# Shaping a nanobody against a RelE/ParE family toxin

The target is a bacterial toxin of the RelE/ParE family, from a type II toxin-antitoxin system. The binding site combines a strand near its N-terminus with neighboring helices, where hydrophobic side chains lie among charged ones.

Target sequence: MAWRVEFSTPASEELFSLDVAVQRRIAKYLRDRISTEKDPRRFGKPLLGDKKGLWCYRVGDYRLISLIKESVKIVTIFRVGHRRNIYD

Starting nanobody: QVQLVESGGGLVQAGGSLRLSCAVSGRTSSINAMGWFRQAPGKEREFVAGISWSDGSTYVADSAKGRFTISRDNAKNSVYLQMDSLKPEDTALYYCAAGRFRSSDLAQFPSLYNYWGQGTQVTVSS

Co-folded model of the target and the binder:
């Protein structure tokens, strides 16, 4: 059973504000690397400190902050943004 | 408020064709993309095809490639799913959905859709 990707409402709004070319790059990244049969932790990195327990994916200059829900095989993206703005 | 109404479902023999329609009404200014999903009894909802409202670009699920075509009519605020070479496996309740994303490649992610229709039944007999 393949992993599924979901977006929180705030992440959806952030995604919708991006140029369509960036939206396409993010969609292809998620389809090809995350929404597969394989462990989504093959890519990205865990966050540390006060964001411990979260996972960050990199797509060019953009970052996807996510929570990996093993029991239901869902990666929930709850932040999407440029690397300079995403950790605020 | 946005409302989506599907039509065109029905009973068809294997190998046959159907054309589904989805009429969009209400406040449509924020709608940038549309998609078709389906759900068979006992199965999870499955993405079928999506289209960008502005430029007409499409993204079609592997299970539907070569058989199904999604298109739009901006003047009628409608989206269509032309289904050819139908198989019994295509039997499902078909839903249209609308979202604010602009890339048709994002159409595969159901959580990005803000509005959903009630569905139209497609039944393909052997």
């Amino acid at each position: 059973m393949a992993w599924r990707v979901e977006f929180s409402t705030p992440a959806s709004e952030e995604l919708f504000s991006l140029d369509v070319a960036v939206q396409r790059r993010i969609a292809k990244y998620l389809r090809d690397r995350i929404s597969t049969e394989k462990d989504p932790r093959r890519f990205g990195k865990p966050l540390l400190g006060d964001k411990k327990g979260l996972w960050c994916y990199r797509v060019g200059d953009y970052r996807l902050i996510s929570l990996i829900k093993e029991s239901v095989k869902i990666v929930t993206i709850f932040r999407v943004g440029h690397r300079r703005n995403i950790y605020d | 408020q946005v409302q989506l109404v599907e039509s065109g479902g029905g009973l068809v023999q294997a190998g046959g064709s159907l054309r589904l329609s989805c009429a969009v009404s209400g406040r449509t200014s924020s709608i940038n993309a549309m998609g078709w999903f389906r759900q068979a009894p006992g199965k999870e909802r499955e993405f079928v095809a999506g289209i960008s409202w502005s430029d007409g670009s499409t993204y079609v699920a592997d299970s539907a490639k070569g058989r199904f075509t999604i298109s739009r009519d901006n003047a009628k605020n409608s989206v269509y799913l032309q289904m050819d070479s139908l198989k019994p496996e295509d039997t499902a309740l078909y839903y249209c959905a609308a979202g604010r994303f602009r890339s048709s490649d994002l159409a595969q992610f159901p959580s990005l859709y803000n509005y959903w229709g009630q569905g139209t039944q497609v039944t393909v007999s052997s």

All structures and binding outcomes here are computational estimates, and none has been measured. Numbering runs sequentially along each chain rather than following an antibody scheme.

The nanobody meets the toxin through its CDR3 loop. Every edit is to the nanobody, and each mutant is built on and compared with the baseline, the best design so far.

## CDR3 along the strand and helices

S111L+L112V is likely a major setback. In the baseline, S111 lies against the toxin's E6 and hydrogen-bonds to its F7 backbone, while L112 nestles among the toxin's F7, S12, L15 and F16. The mutant cannot be placed reliably. Valine may be too short for that pocket, but either edit could be responsible.

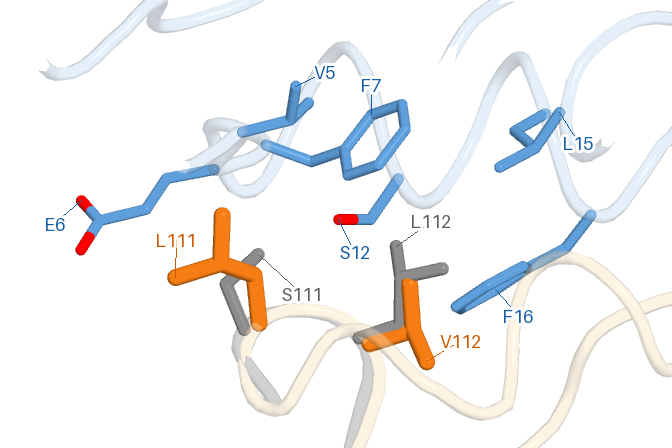
S111L+L112V overlaid on the earlier pose near toxin E6, F7, L15 and F16, with old side chains in gray, new ones in orange and toxin residues in blue. Throughout, dashed lines are the polar contacts of just the one model drawn; only those that persist from model to model count as bonds in the text.

For D105Y, predicted affinity is severely compromised. Aspartate sits against the toxin's R24 and K28 and forms a salt bridge with R31. Tyrosine only leans on R31, and hydrogen bonds from nanobody residues 102 and 103 disappear too. This basic patch seems to favor an acidic partner.

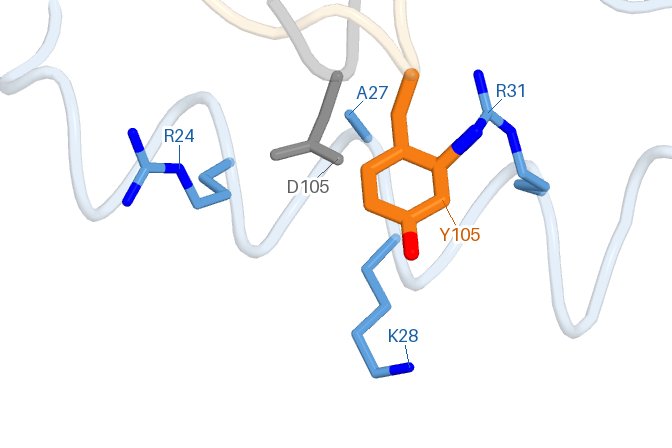
D105Y beside toxin R24, K28 and R31.

If the nanobody acquires Y59L+F101H+R102Y+D105G, the complex is expected to be much less stable. H101 still meets the toxin's F16, and L59, in CDR2, loses only a glancing contact. Y102, however, gives up arginine's hydrogen bonds to the toxin, and G105 drops the R31 salt bridge. Those losses are plausible causes, though the edits cannot be separated.

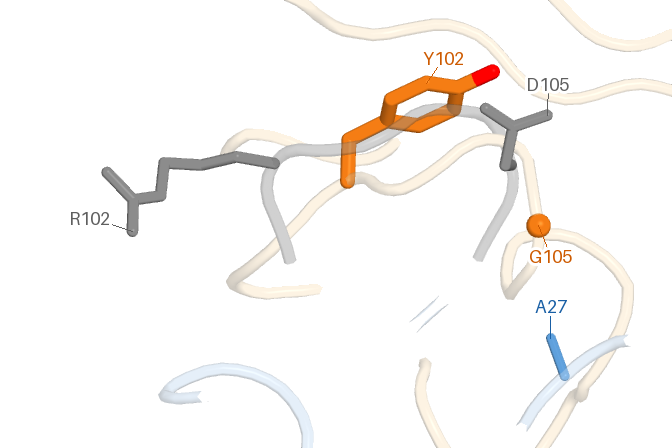
R102Y+D105G near toxin A27, with the old binder overlaid on the new pose.

With S103G in place, the toxin is predicted to be engaged far worse than by the baseline. Serine rests on the toxin's Q23 and R24, with a backbone hydrogen bond to Q23, whereas glycine hardly reaches them. The salt bridge from the nanobody's R100 to the toxin's E13 also goes, suggesting that glycine's flexibility unsettles the loop.

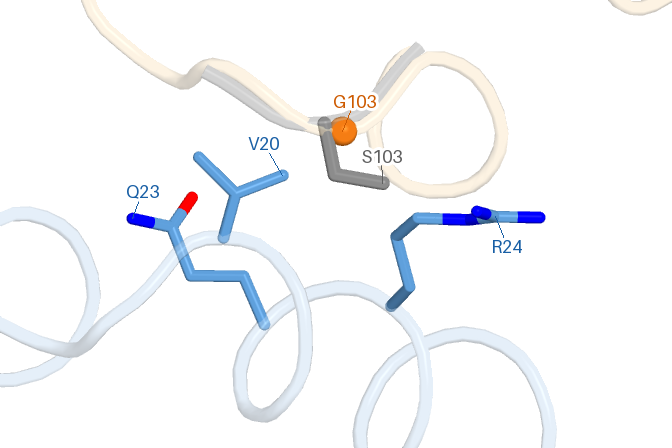
S103G beside toxin V20, Q23 and R24.

R102S+D105V is likely a large step backward. S102 keeps a backbone hydrogen bond to the toxin's Q23 but loses contact with V20 and the bonds to the F16 and L18 backbone. V105 touches the toxin's A27 instead of pairing with R31. Neither short, neutral side chain replaces the polar interactions it removes.

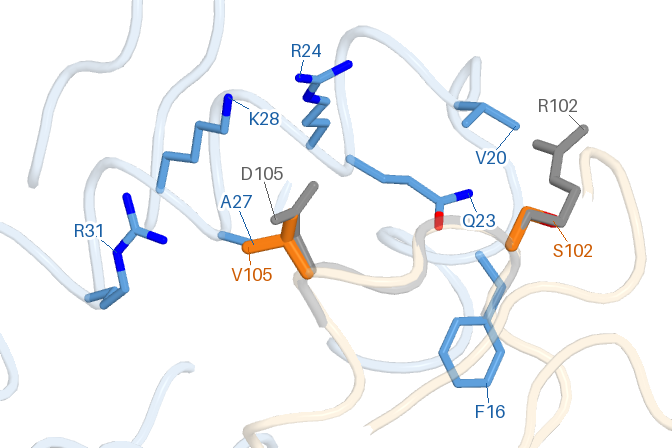
R102S+D105V among toxin F16, V20, Q23, A27 and R31.

Predicted affinity falls sharply with L112A. Of leucine's pocket on the toxin, alanine reaches only F16, and the nanobody's R100 again loses its salt bridge. As a lone edit, this argues that filling the pocket helps seat the whole loop.

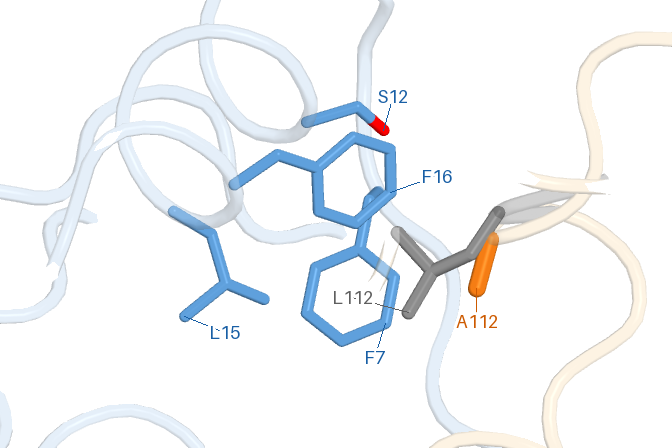
L112A among toxin F7, S12, L15 and F16.

## The middle of CDR3 and its neighbors

Given D105E+F109Y, the complex is expected to be more stable. Glutamate preserves the salt bridge to the toxin's R31, and tyrosine keeps phenylalanine's contacts with V5, F7 and L30, though not A27. Charge and aromatic character both survive, but the contacts mostly thin out and do not explain the gain. Both edits enter the baseline.

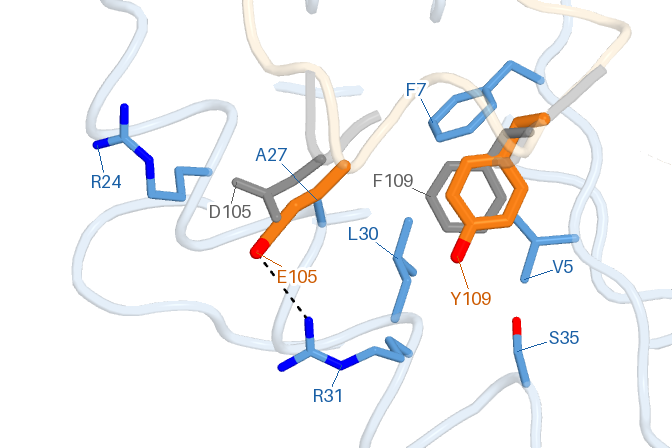
D105E+F109Y near toxin V5, F7, L30 and R31.

Carrying Y59K+L106M+Q108Y+S111N, the nanobody is predicted to engage the toxin less well than the baseline does. M106 keeps leucine's contacts with the toxin's L15, Q23 and A27 and adds I26, while N111 retains the hydrogen bond to F7. K59 and Y108 lose faint contacts with R31. No clear culprit emerges, and an added contact is no guarantee of progress.

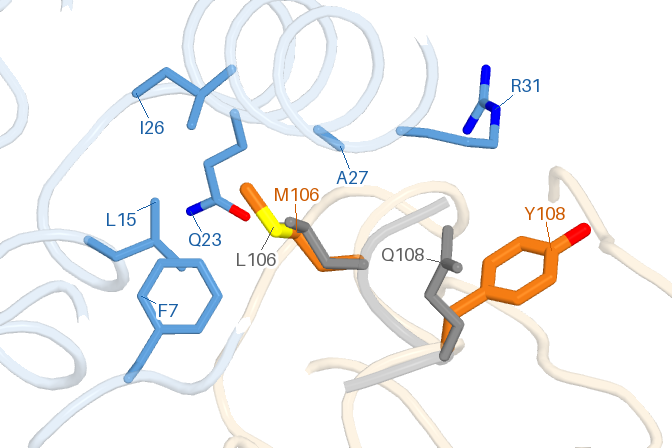
L106M+Q108Y near toxin L15, Q23, I26, A27 and R31.

E105N+L112S is likely a serious setback. The modelled complex has no dependable arrangement. Asparagine removes the charge facing the toxin's R31, and serine puts a small polar group where leucine met F7, L15 and F16. Either could be costly.

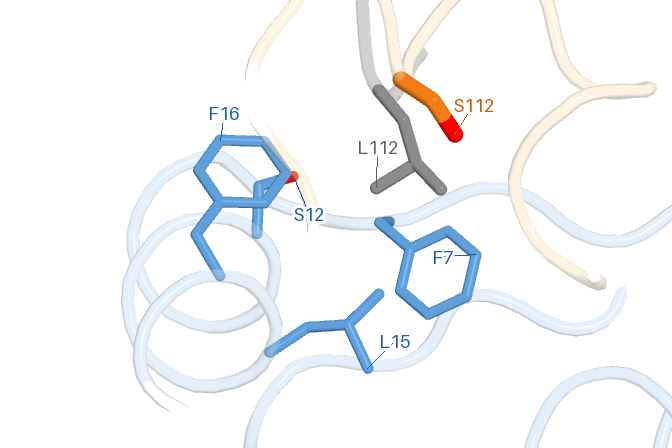
L112S overlaid on the earlier pose among toxin F7, S12, L15 and F16.

## Around the toxin's V20 and Q23

R102I leaves predicted affinity badly compromised. Like arginine in this baseline, isoleucine touches the toxin's V20 and makes a backbone hydrogen bond to Q23, so the contacts do not account for the drop. Arginine's reach or charge may matter.

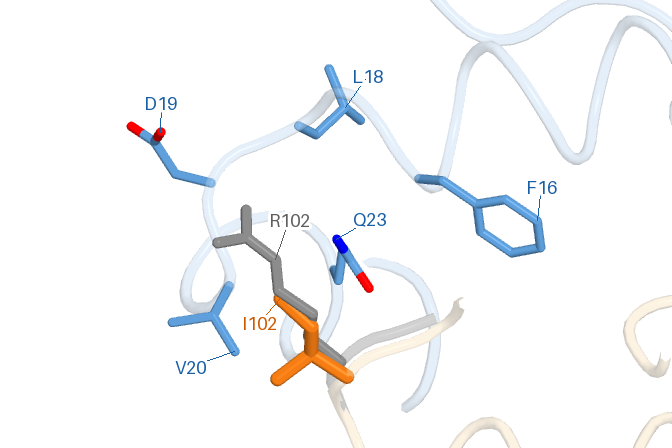
R102I near toxin F16, L18, V20 and Q23.

Once the nanobody acquires S103A, the complex is expected to be more stable. Alanine keeps serine's contacts with the toxin's Q23 and R24 and restores the backbone hydrogen bond to Q23, which the baseline had lost. Set beside the glycine mutant, this suggests that a methyl group steadies the loop and the hydroxyl is dispensable. A103 joins the baseline.

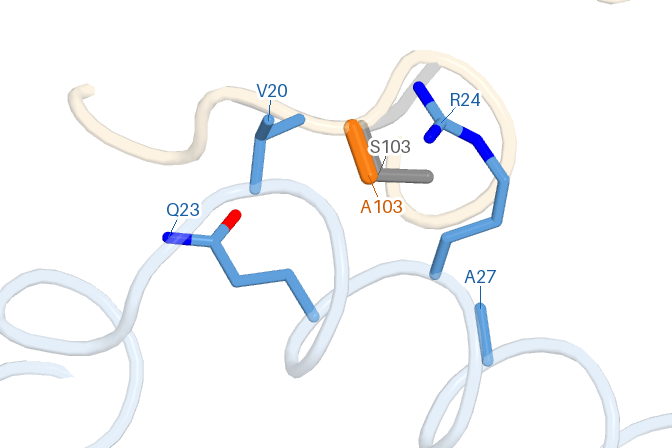
S103A beside toxin V20, Q23, R24 and A27.

With R102S+Y109T, modelled engagement is far poorer than the baseline's. Serine loses the hydrogen bond that arginine is making to the toxin's L18 backbone. Threonine reaches only F7, where tyrosine also covered V5 and L30. Both side chains may simply be too short.

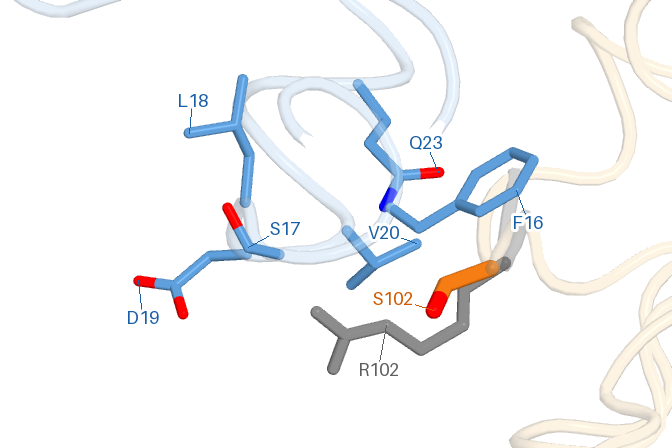
R102S near toxin F16, L18, V20 and Q23.

R100M+A103H is likely a substantial loss. Methionine still touches the toxin's F16 but cannot pair with E13. Histidine adds contact with V20 yet loses the backbone bond to Q23. The nanobody's E105 switches from the toxin's R24 to R31, and its D55 also loses a salt bridge to R24. Lost charge, added bulk or both could be at work.

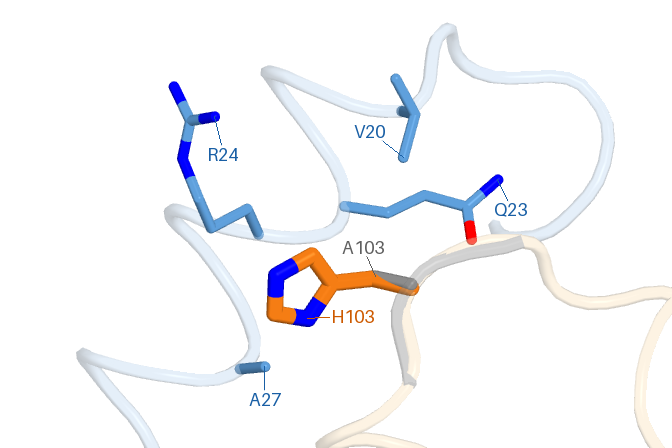
A103H beside toxin V20, Q23 and R24.

## The ends of CDR3 and the interface rim

Predicted affinity drops steeply with N114E. Asparagine only grazes the toxin's F16, yet the mutant has no trustworthy placement. Repulsion from the toxin's nearby E13 is conceivable, but there are no contacts to confirm it.

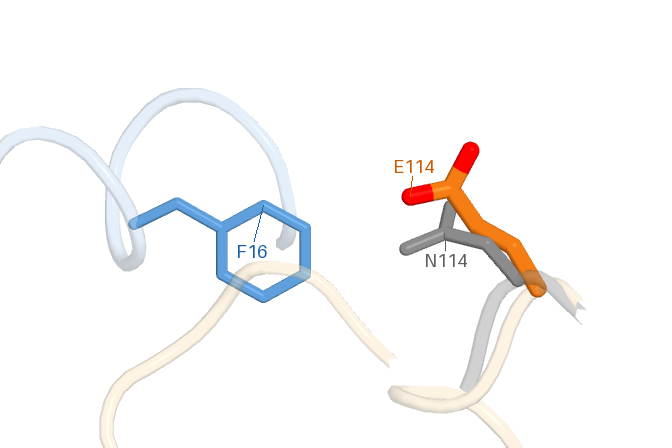
N114E overlaid on the earlier pose beside toxin F16.

Should the nanobody acquire R100T+A103N+Y109R+L112E, the complex is expected to be far less stable. Again no reliable pose emerges. The edits remove the partner of the toxin's E13, enlarge the residue facing Q23 and put charges against the hydrophobic surface around F7. Their individual costs are unknown.

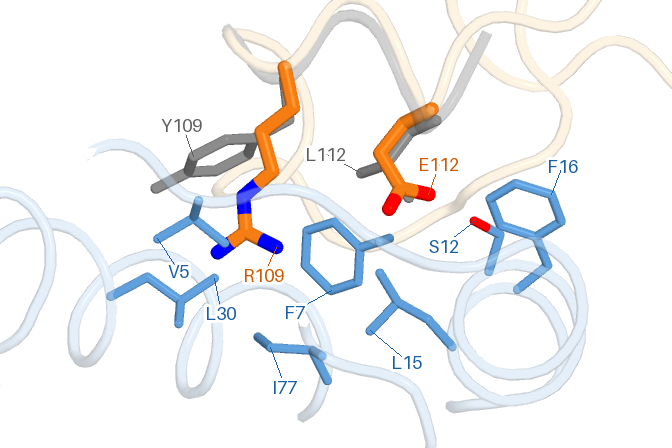
Y109R+L112E overlaid on the earlier pose near toxin V5, F7, L15, F16 and L30.

With I31T+S104V+Q108Y+N114E in place, the toxin is predicted to be engaged better than by the baseline. Positions 31, in CDR1, and 104 make no lasting toxin contact before or after. Y108 now brushes the toxin's S35, and the nanobody's Y109 gains hydrogen bonds to S35 and the R31 backbone, although D55 loses its salt bridge. E114 sits near the like-charged E13 of the toxin.

The new hydrogen bonds may explain the gain, but no single edit can be credited. N114E fared badly alone and Q108Y appeared in a losing mutant, so context seems to matter. All four edits are kept.

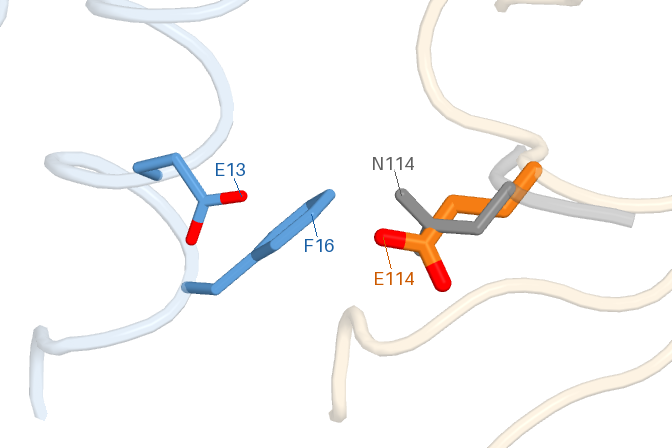
N114E near toxin E13 and F16.

## What this toxin wants

That last mutant is the best overall, with a confidently modelled interface and predicted binding far better than the starting design's. It carries I31T+S103A+S104V+D105E+Q108Y+F109Y+N114E.

Final nanobody: QVQLVESGGGLVQAGGSLRLSCAVSGRTSSTNAMGWFRQAPGKEREFVAGISWSDGSTYVADSAKGRFTISRDNAKNSVYLQMDSLKPEDTALYYCAAGRFRAVELAYYPSLYEYWGQGTQVTVSS

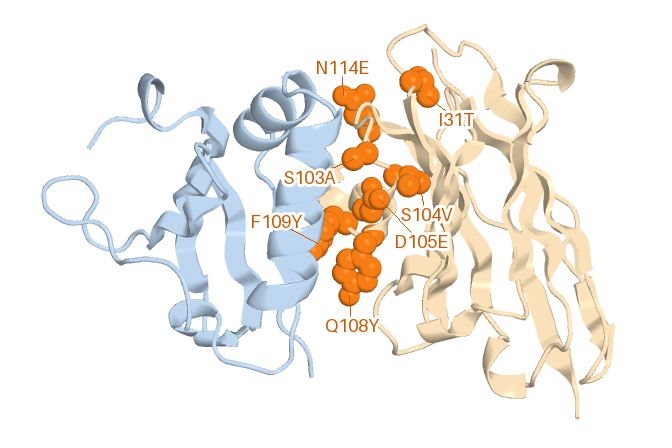
The final complex, with the toxin in pale blue, the nanobody in pale orange and side chains that differ from the start as orange spheres.

The predictions favor a hydrophobic center in CDR3: leucine at 112 for the toxin's F7, L15 and F16 pocket, and an aromatic ring at 109 over V5, F7 and L30, where tyrosine can also hydrogen-bond. The nanobody's F101 and L106 extend this surface, and S111 bonds to the toxin's strand.

Around that center, they favor arginine at 100 for the toxin's E13, arginine at 102 reaching the F16 and L18 backbone, alanine at 103 against Q23, and an acid at 105 facing R24 or R31. In the final model, E105 pairs with R24, and the framework's E44 pairs with the toxin's R4.

They argue against shrinking 112, replacing R102, putting glycine at 103 or removing the charge at 105. Bulk at 103 and small or charged residues at 109 also look risky, though they appear only in combinations. Glutamate at 114 is best avoided on its own, since it is tolerated here only alongside other edits.